# Designing a two-helix binder against (R)-citramalate synthase

The target is (R)-citramalate synthase from Bacteroidota, an enzyme that builds citramalate from pyruvate and acetyl-CoA; the chain used here may be only one domain of it. The binder is an 88-residue minibinder. Every structure and every outcome below is a computed prediction, and none was measured in an assay.

Target sequence: MRKVTERIILLGDKKELVTKEDLPYIVSDVLKQESTDNKVVLRSYFVTLMYGLKPMATLSIEIEGKVYEESSSGDGQYDAFVRALRKIYKVTLGRKFPMLMNYAVSIPPGGRTDAFVQTVITWNFKDRVFRTRGLDADQTEAAIKATIKMLNLIENSNEG

Starting design: SEEEEEEFEYVRRLLPGMLNFAQNIRSPRVQRPMRQHMVQMVRVVGERYGPETIRRFVRVLRRLKRRNAGNAVLVRHIEAVIRQILAQ

The two are predicted to dock like this:
């Protein structure tokens, strides 16, 4: 059910209130508390899902204090996000971007006050295979968290 | 119909958030695909339900423009989206 996972709702001329959790990450600095060691900070992003139209992602990311923006369509919300991110790396920065080797989703059984999804992504970067994981109530957000962790791993291990 | 109203309301609810997000994007090169996507959303629904539905979206956007008249950046985005909807 696509509408259940879509949280991009803003009141136009309708009076119904939209909480910050209902805004599509626009005003949320999901990673603004960064981070002591994080060279990569996702400032904001927006993804869409609508029957009849390819998903699109737009994002703003800060890498070593500089802000980069990009957008892309894709075959799913996360795919669109990764394509936008890959454009920043390959086209704007001229840097290698890892290959996504595997994508695994699990939901811990039972208990929790809010439903968590764990996404584990296996990456291959310069012949090194490694994994990152993200936890969130929303599967796309969990994957994005895992992806930002990956970027920080490769940027923090930069030989320079 | 109920389906038409549901699809109209879905897009109507998203447009302000997308416009708000677009106004916070610095690069015009990135802003443009966001606006194009908003236009495509309107047109997908309009192709399903006819030209009056497109006119309903334009009225929503014009109302949003009036309510935000003090925000020149947002107004420019709204005007650009309206122009693109009406161009084809």
């Amino acid at each position: 059910m696509r509408k259940v996972t879509e949280r991009i709702i803003l009141l136009g001329d309708k009076k119904e209130l939209v909480t910050k959790e209902d805004l599509p990450y626009i005003v949320s600095d999901v990673l603004k508390q960064e981070s002591t060691d994080n060279k990569v900070v996702l400032r904001s992003y927006f993804v869409t899902l609508m029957y009849g139209l390819k998903p699109m992602a737009t994002l703003s990311i800060e890498i070593e204090g500089k802000v980069y923006e990009e957008s892309s369509s894709g075959d799913g919300q996360y795919d669109a996000f990764v394509r936008a991110l890959r454009k920043i790396y390959k086209v704007t920065l001229g840097r290698k971007f890892p290959m996504l080797m595997n994508y695994a989703v699990s939901i811990p059984p039972g208990g929790r006050t809010d439903a968590f999804v764990q996404t584990v992504i296996t990456w291959n970067f310069k012949d090194r295979v490694f994994r990152t994981r993200g936890l969130d109530a929303d599967q796309t957000e969990a994957a994005i968290k895992a992806t930002i962790k990956m970027l920080n791993l490769i940027e923090n291990s930069n030989e320079g | 119909s109920e389906e038409e109203e549901e699809e109209f309301e879905y897009v109507r609810r998203l447009l302000p958030g997308m416009l708000n997000f677009a106004q916070n994007i610095r690069s015009p090169r990135v802003q443009r695909p966001m606006r194009q996507h908003m236009v495509q959303m309107v047109r997908v629904v309009g192709e399903r339900y006819g030209p009056e539905t497109i006119r309903r979206f334009v009225r929503v956007l014009r109302r949003l423009k009036r309510r935000n008249a003090g925000n020149a950046v947002l107004v420019r985005h709204i005007e650009a989206v309206i122009r693109q909807i009406l161009a084809q």

The starting design laid two helices and the loop between them against the target's strands and the loop spanning L49 to P55. On helix 1, binder residues V11, M18 and F21 formed a greasy face. F21 sat against the target's S44, Y45, F46 and T58, while the side chain of Y10 hydrogen-bonded to the backbone of L49. In the connecting loop, the backbones of R26 and S27 hydrogen-bonded to the target's E69. On helix 2, R29 made a salt bridge with E70, H37 hydrogen-bonded to T48, and M41 rested on M50 and L53. Farther along, the side chain of R48 reached the backbone of Y51.

Each round below introduced two mutations at once into the best design so far.

## Round 1: E to S at position 9, R to I at position 13

The pair was predicted to weaken binding. Both positions lie on helix 1, and neither residue had a lasting contact with the target before or after the change. The contacts therefore do not explain the loss. The starting design remained the best design so far.

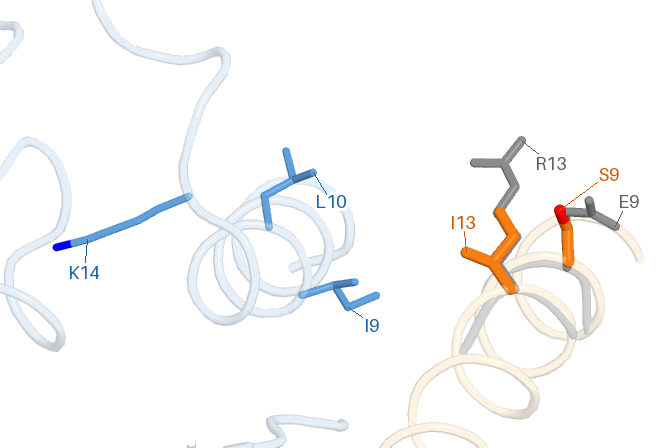
Close-up of E to S at position 9 and R to I at position 13, with the old side chains in gray, the new ones in orange and the target's I9, L10 and K14 in blue. Dashes in these pictures mark polar contacts in a single prediction; some don't hold up in repeat predictions, and the text doesn't count them.

## Round 2: H to Y at position 37, Q to M at position 40

This version scored about level with the best design so far, so nothing was carried forward. On helix 2, Y37 kept the hydrogen bond to the target's T48 and the contacts with T48, L53 and M56, and its side chain added a bond to the backbone of K54. M40 still touched L53, as Q40 had. A likely reason for the tie is that tyrosine, like histidine, is an aromatic residue that can hydrogen-bond.

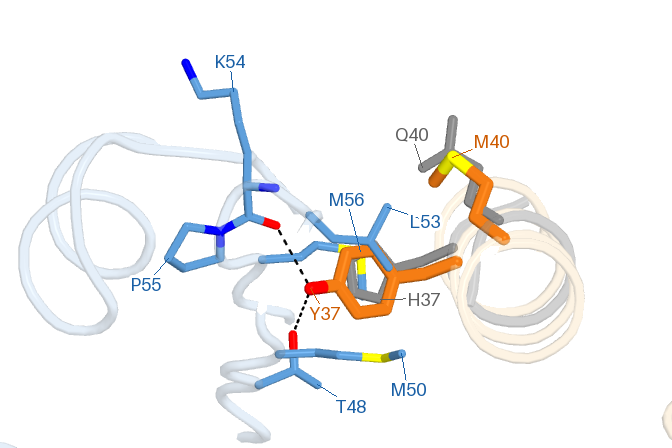
Close-up of H to Y at position 37 and Q to M at position 40, with the target's T48, M50, L53, K54, P55 and M56.

## Round 3: E to W at position 9, R to Y at position 13

Together these mutations were predicted to destabilize the complex, and they were dropped. W9 now met the target's P24, and Y13 came only loosely near L10. The binder shifted, however, and established contacts went: the bond from Y10 to the backbone of L49, V11 against M50, and M18 against T48. The inference is that two bulky aromatics at the edge pulled helix 1 away from its better contacts.

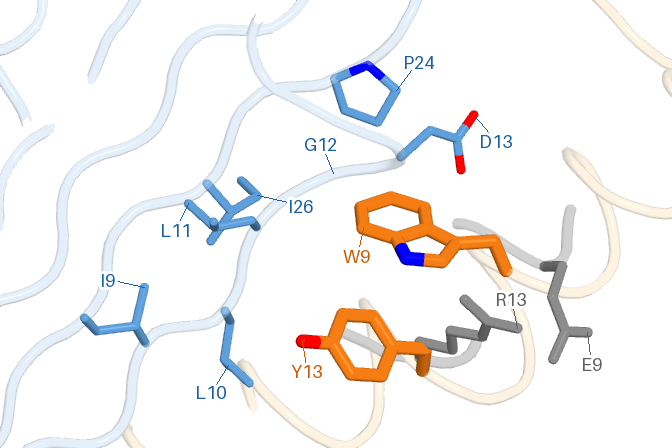
Close-up of E to W at position 9 and R to Y at position 13, the old binder laid onto the new pose, with target residues including L10, P24 and I26.

## Round 4: G to S at position 17, P to H at position 33

The double mutant scored above the best design so far and took its place. On helix 1, S17 settled against the target's F46, which G17 had only grazed. On helix 2, H33 gained contacts with M56, S71 and S72 and a hydrogen bond to S71, where P33 had touched little. The pose moved slightly, costing Y10 its contact with M50 and R26 its contact with V67. The added side chains probably filled space at the interface, but the pair does not show which one mattered.

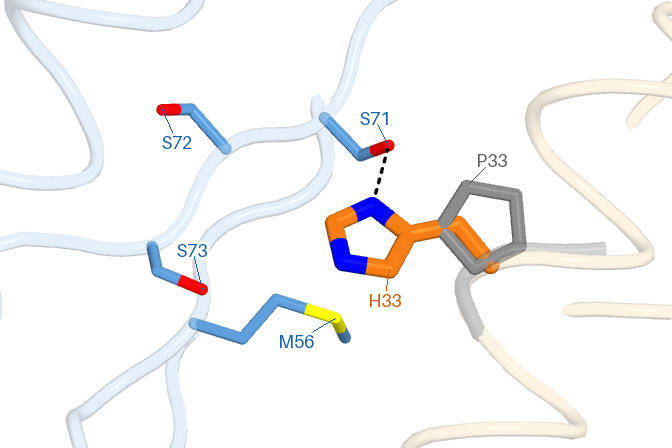
Close-up of P to H at position 33, with the target's M56, S71, S72 and S73.

## Round 5: V to Q at position 30, M to W at position 41

Predicted binding fell far below that of the best design so far, which was kept. Both positions are on helix 2: V30 had rested on the target's E70, and M41 on M50 and L53. The prediction did not settle on a dependable arrangement for the mutant, so its new contacts cannot be read. Tryptophan is much bulkier than methionine and may not have fitted, though the polar glutamine could equally be to blame.

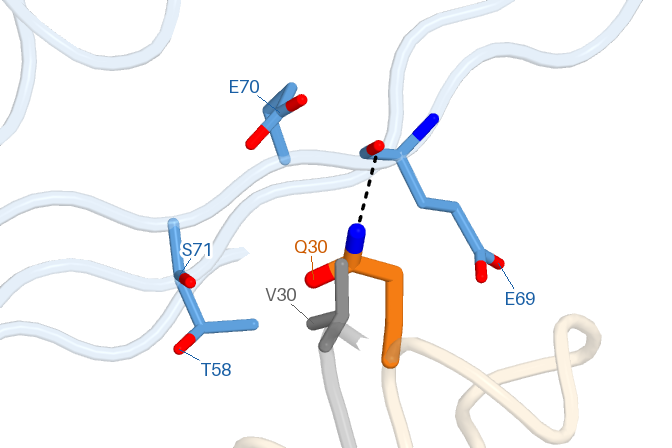
Close-up of V to Q at position 30, with the target's T58, E69, E70 and S71.

## Round 6: F to M at position 21, M to I at position 41

This pair was predicted to destabilize the complex strongly, and it was rejected. M21 held every target contact of F21 and added L59, while I41 still met M50 and L53. Elsewhere the shifted pose lost the bond from Y10 to the backbone of L49, along with V11 against M50 and S17 against F46. Losing the aromatic ring at position 21 is one plausible cause, but the change at position 41 cannot be separated from it.

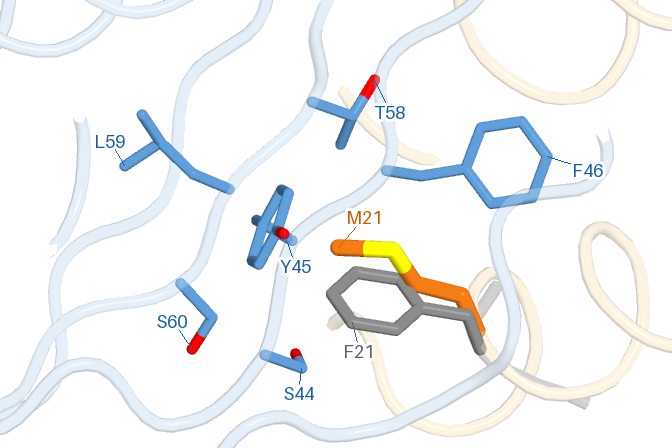
Close-up of F to M at position 21, the old binder laid onto the new pose, with the target's S44, Y45, F46, T58, L59 and S60.

## Round 7: S to Y at position 27, H to Q at position 37

A large drop in predicted binding followed, and the best design so far stood. In the loop, Y27 kept its backbone bond to the target's E69, and its side chain gained a bond to the backbone of V67 and contact with Y68. On helix 2, Q37 kept only M56, losing the hydrogen bond to T48 and the contact with L53. Glutamine lacks the aromatic ring shared by histidine and tyrosine, which may explain its poorer hold, although the loop mutation could also have contributed.

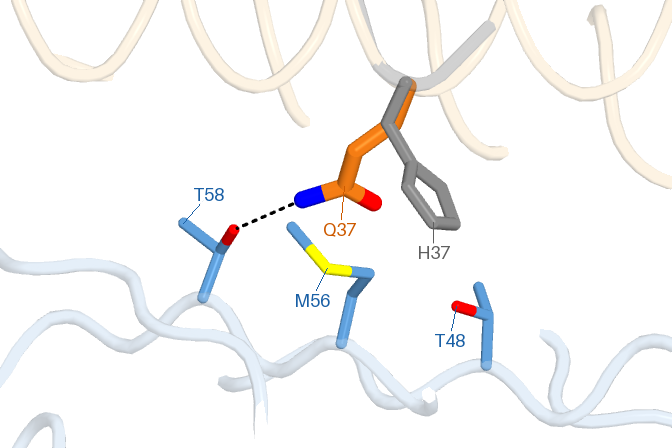
Close-up of H to Q at position 37, the old binder laid onto the new pose, with the target's T48, M56 and T58.

## Round 8: V to K at position 11, L to I at position 14

The mutant scored far below the best design so far, and neither change was kept. V11 had rested on the target's M50 and L14 on F46, both from helix 1. No trustworthy placement of the mutant emerged, so the new contacts are unknown. The likelier culprit is lysine, whose charge is a poor match for the greasy side chain of M50, but the pair leaves this unproven.

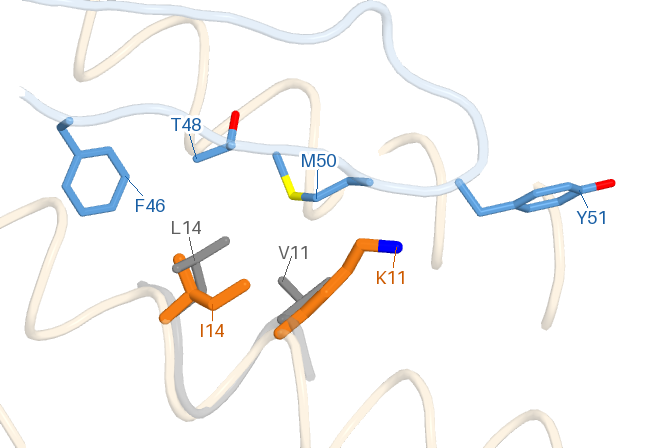
Close-up of V to K at position 11 and L to I at position 14, with the target's F46, T48, M50 and Y51.

## Round 9: S to G at position 17, R to I at position 48

Binding was predicted to weaken, and the best design so far was unchanged. G17 went back to merely grazing the target's F46. At the far end of helix 2, R48 had bonded through its side chain to the backbone of Y51 and rested on that residue; I48 did neither. Isoleucine's side chain cannot hydrogen-bond, which may account for part of the loss.

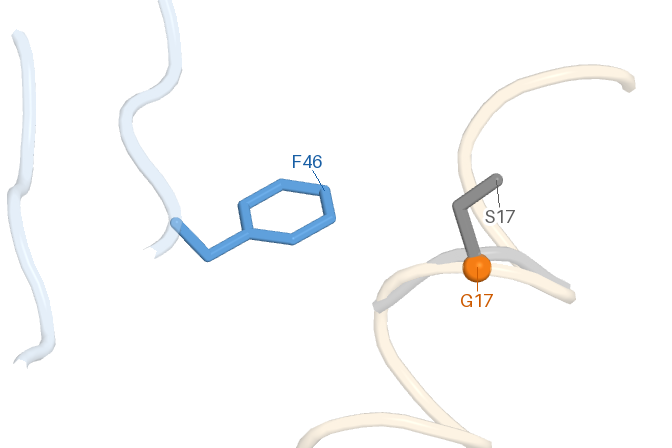
Close-up of S to G at position 17, with the target's F46.

## Round 10: R to L at position 29, R to E at position 48

The two mutations were predicted to weaken binding severely, and both were discarded. R29 had paired with the target's oppositely charged E70; L29 made no lasting contact. E48 likewise lost the bond and contact R48 had made with Y51. H33 also came away from M56 and S71. Removing the positive charge facing E70 is a reasonable explanation, with the share owed to position 48 unknown.

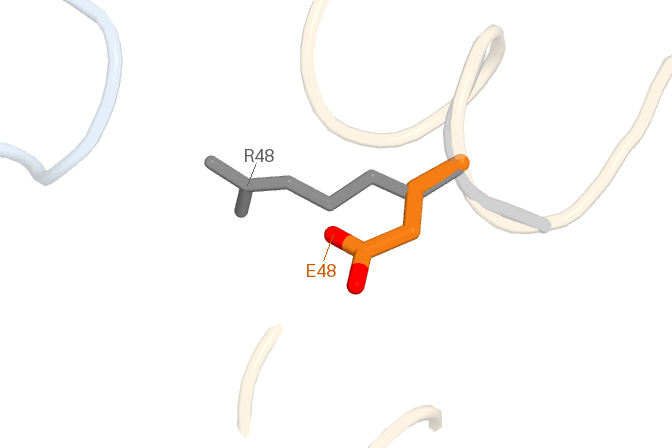
Close-up of R to E at position 48, the old binder laid onto the new pose, with no target residue close enough to be drawn.

## Round 11: L to F at position 14, H to S at position 33

This design scored below the best design so far, which stayed in place. On helix 1, F14 left the target's F46 and met T48 instead. On helix 2, S33 gave up the hydrogen bond to S71 and kept only faint contact there and with M56. Phenylalanine is bulkier than leucine and may have fitted less well, but the result does not separate the two mutations.

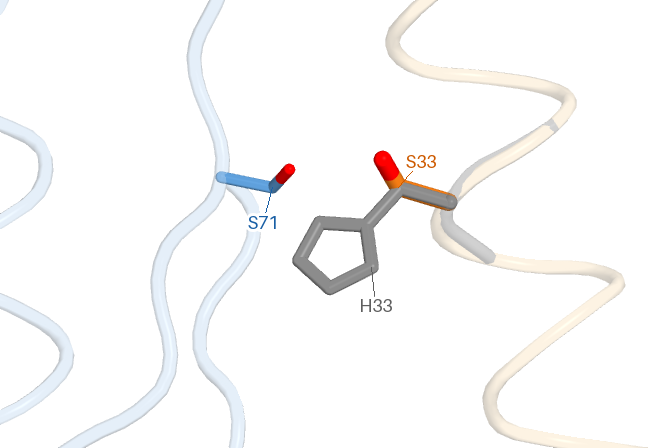
Close-up of H to S at position 33, the old binder laid onto the new pose, with the target's S71.

## Round 12: P to S at position 16, H to P at position 33

The pair was predicted to strengthen binding, and it became the best design so far. S16, on helix 1, touched the target no more than P16 had. P33 restored the starting residue and gave up the contacts H33 had made with M56, S71 and S72. The only gain was V44 against G52, so the contacts do not account for the improvement. Proline fits poorly inside a helix, so its removal from position 16 may have helped, but that remains a guess.

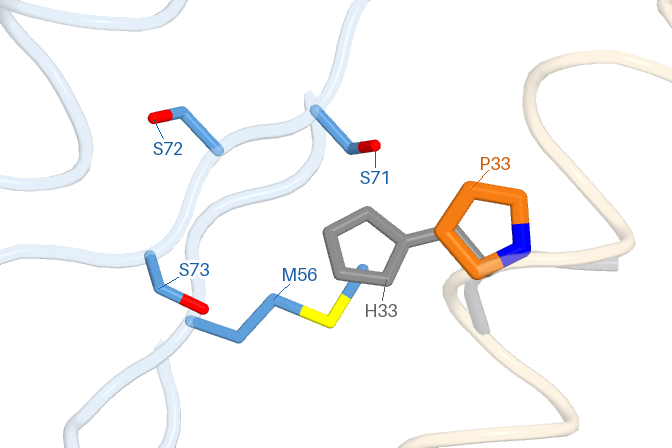
Close-up of H to P at position 33, with the target's M56, S71, S72 and S73.

## Round 13: Y to M at position 10, M to I at position 41

Here the complex was predicted to be less stable, and the mutations were not adopted. M10 lost the side-chain bond Y10 had made to the backbone of the target's L49. I41 still met M50 and L53, but V11 came away from M50 in the shifted pose. Methionine has no hydroxyl group to replace tyrosine's, a likely part of the cost.

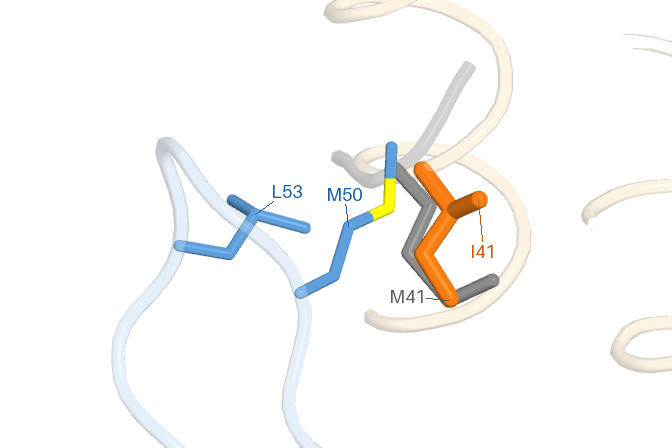
Close-up of M to I at position 41, with the target's M50 and L53.

## Round 14: L to G at position 14, P to A at position 33

Predicted binding was essentially unchanged, and the best design so far was retained. G14 has no side chain with which to reach the target's F46, so that contact vanished. A33 touched M56 and S71 as lightly as P33 had. The contact made by L14 was apparently not essential, unless a benefit at position 33 masked its loss.

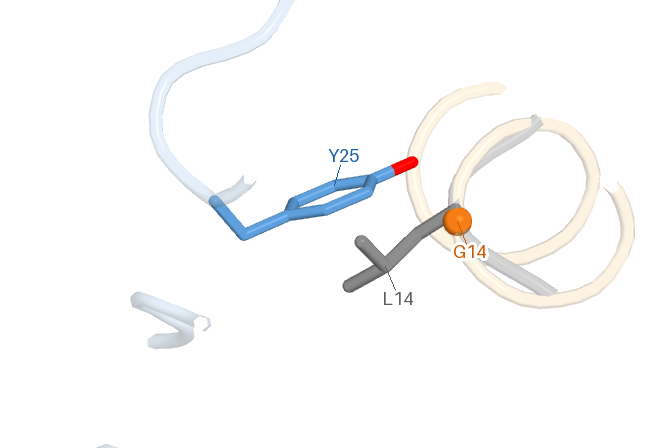
Close-up of L to G at position 14, the old binder laid onto the new pose, with the target's Y25.

## Round 15: L to I at position 14, F to L at position 21

The mutant was predicted to bind far more weakly, and it went no further. I14 kept its contact with the target's F46. L21 held F46 and T58 but lost S44 and Y45. Leucine is smaller than phenylalanine and has no aromatic ring, which probably left this part of the interface less well filled.

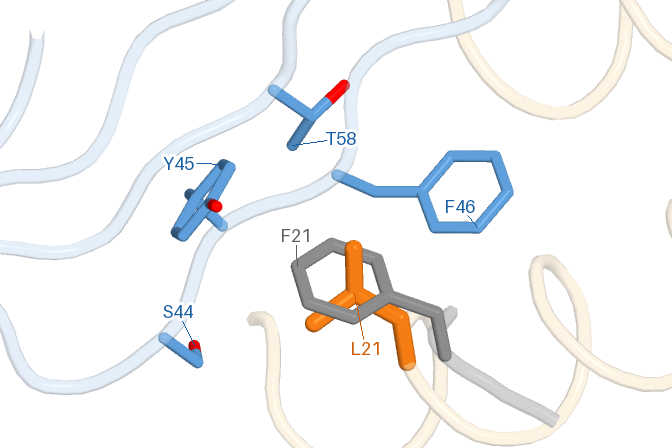
Close-up of F to L at position 21, with the target's S44, Y45, F46 and T58.

## Round 16: M to Y at position 18, F to M at position 21

The outcome was a score below the best design so far, and neither mutation was carried forward. Y18 kept the target's F46 but lost T48. M21 again held all the contacts of F21 and added L59. M34 and M38 now reached F46, yet V11 lost M50 and I25 lost T58. Contacts gained and lost do not settle the matter, though the missing aromatic ring at position 21 may again have counted.

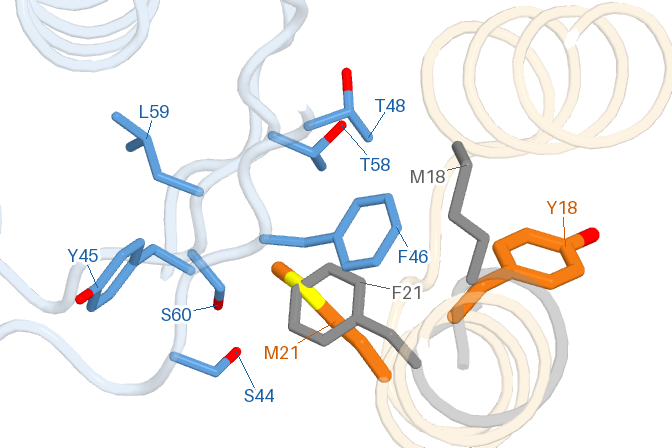
Close-up of M to Y at position 18 and F to M at position 21, with target residues including Y45, F46, T48, T58 and L59.

## Round 17: I to F at position 25, R to E at position 29

A steep loss of predicted binding ruled this pair out. In the loop, F25 kept the target's T58 and E69 and added L59 and S60. At the start of helix 2, E29 gave up the salt bridge with E70 and only brushed S71. Replacing a positive charge with a negative one near E70 would be expected to turn attraction into repulsion, although the larger residue at position 25 may have added to the damage.

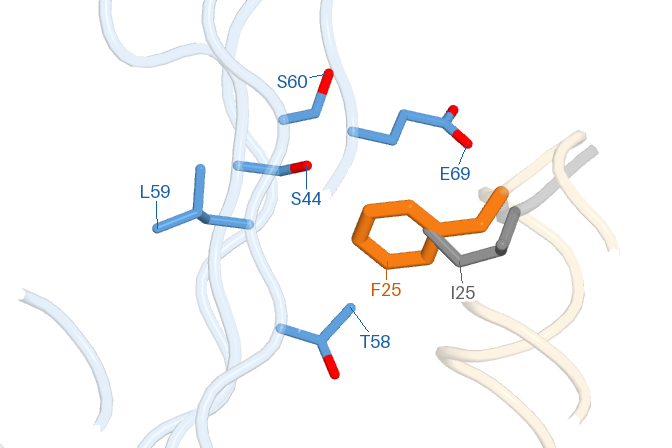
Close-up of I to F at position 25, the old binder laid onto the new pose, with the target's S44, T58, L59, S60 and E69.

## Round 18: L to H at position 14, R to E at position 48

These changes were predicted to weaken binding, and the best design so far was kept. H14 lost the target's F46. In this background R48 had only grazed Y51 and G52, and E48 touched neither. Histidine is more polar than leucine and may have suited the greasy surroundings less, but the reversed charge at position 48 is an equally open explanation.

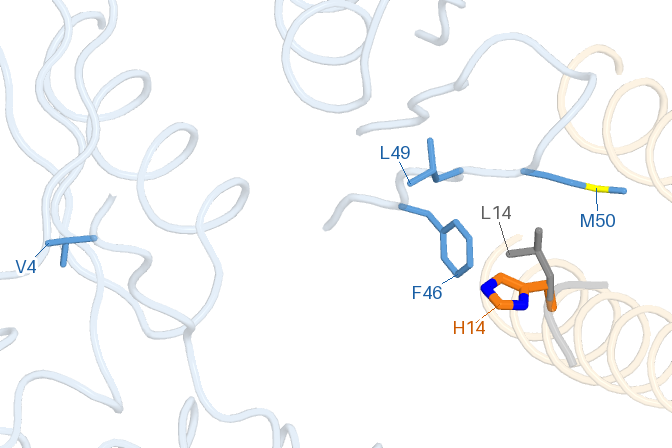
Close-up of L to H at position 14, with the target's V4, F46, L49 and M50.

## The best design

The design from round 12 was the overall best, predicted to bind far better than the starting one. It differs from the start only by serines at positions 16 and 17, since position 33 returned to proline.

Final design: SEEEEEEFEYVRRLLSSMLNFAQNIRSPRVQRPMRQHMVQMVRVVGERYGPETIRRFVRVLRRLKRRNAGNAVLVRHIEAVIRQILAQ

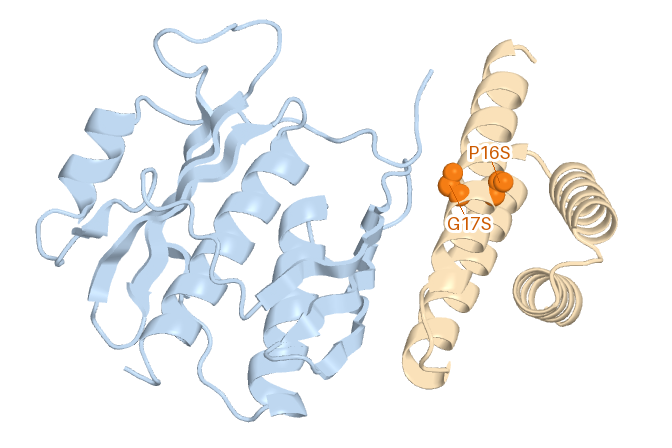
The whole final complex, with the target in pale blue, the binder in pale orange and the side chains that differ from the start as orange spheres.

## What this target wants from a binder

The predictions favor a greasy helix 1 face against the target's F46, M50 and T58. Position 21 carries much of it and appears to want phenylalanine: methionine and leucine both lost there, though always with a partner mutation. Position 11 suits a small hydrophobic residue and position 18 methionine, while tyrosine at position 10 supplies a side-chain bond to the backbone of L49. Position 14 looks more forgiving, since glycine cost nothing overall in its pair. Serines at positions 16 and 17 are favored as a set; only the one at 17 touches the target.

In the loop, the backbones of residues 26 and 27 hold E69, and larger side chains at 25 and 27 came only with heavy losses. On helix 2, position 29 calls for a positive charge facing E70. Position 37 favors an aromatic residue that can hydrogen-bond to T48, either histidine or tyrosine. Methionine at position 41 is the safest choice against M50 and L53.

The predictions advise against charge facing M50, a neutral or negative residue facing E70, and the loss of the ring at position 21. They also advise against altering positions 9 and 13, even though those residues scarcely touch the target. Because mutations came in pairs, most of these lessons are well-supported suspicions, not isolated effects.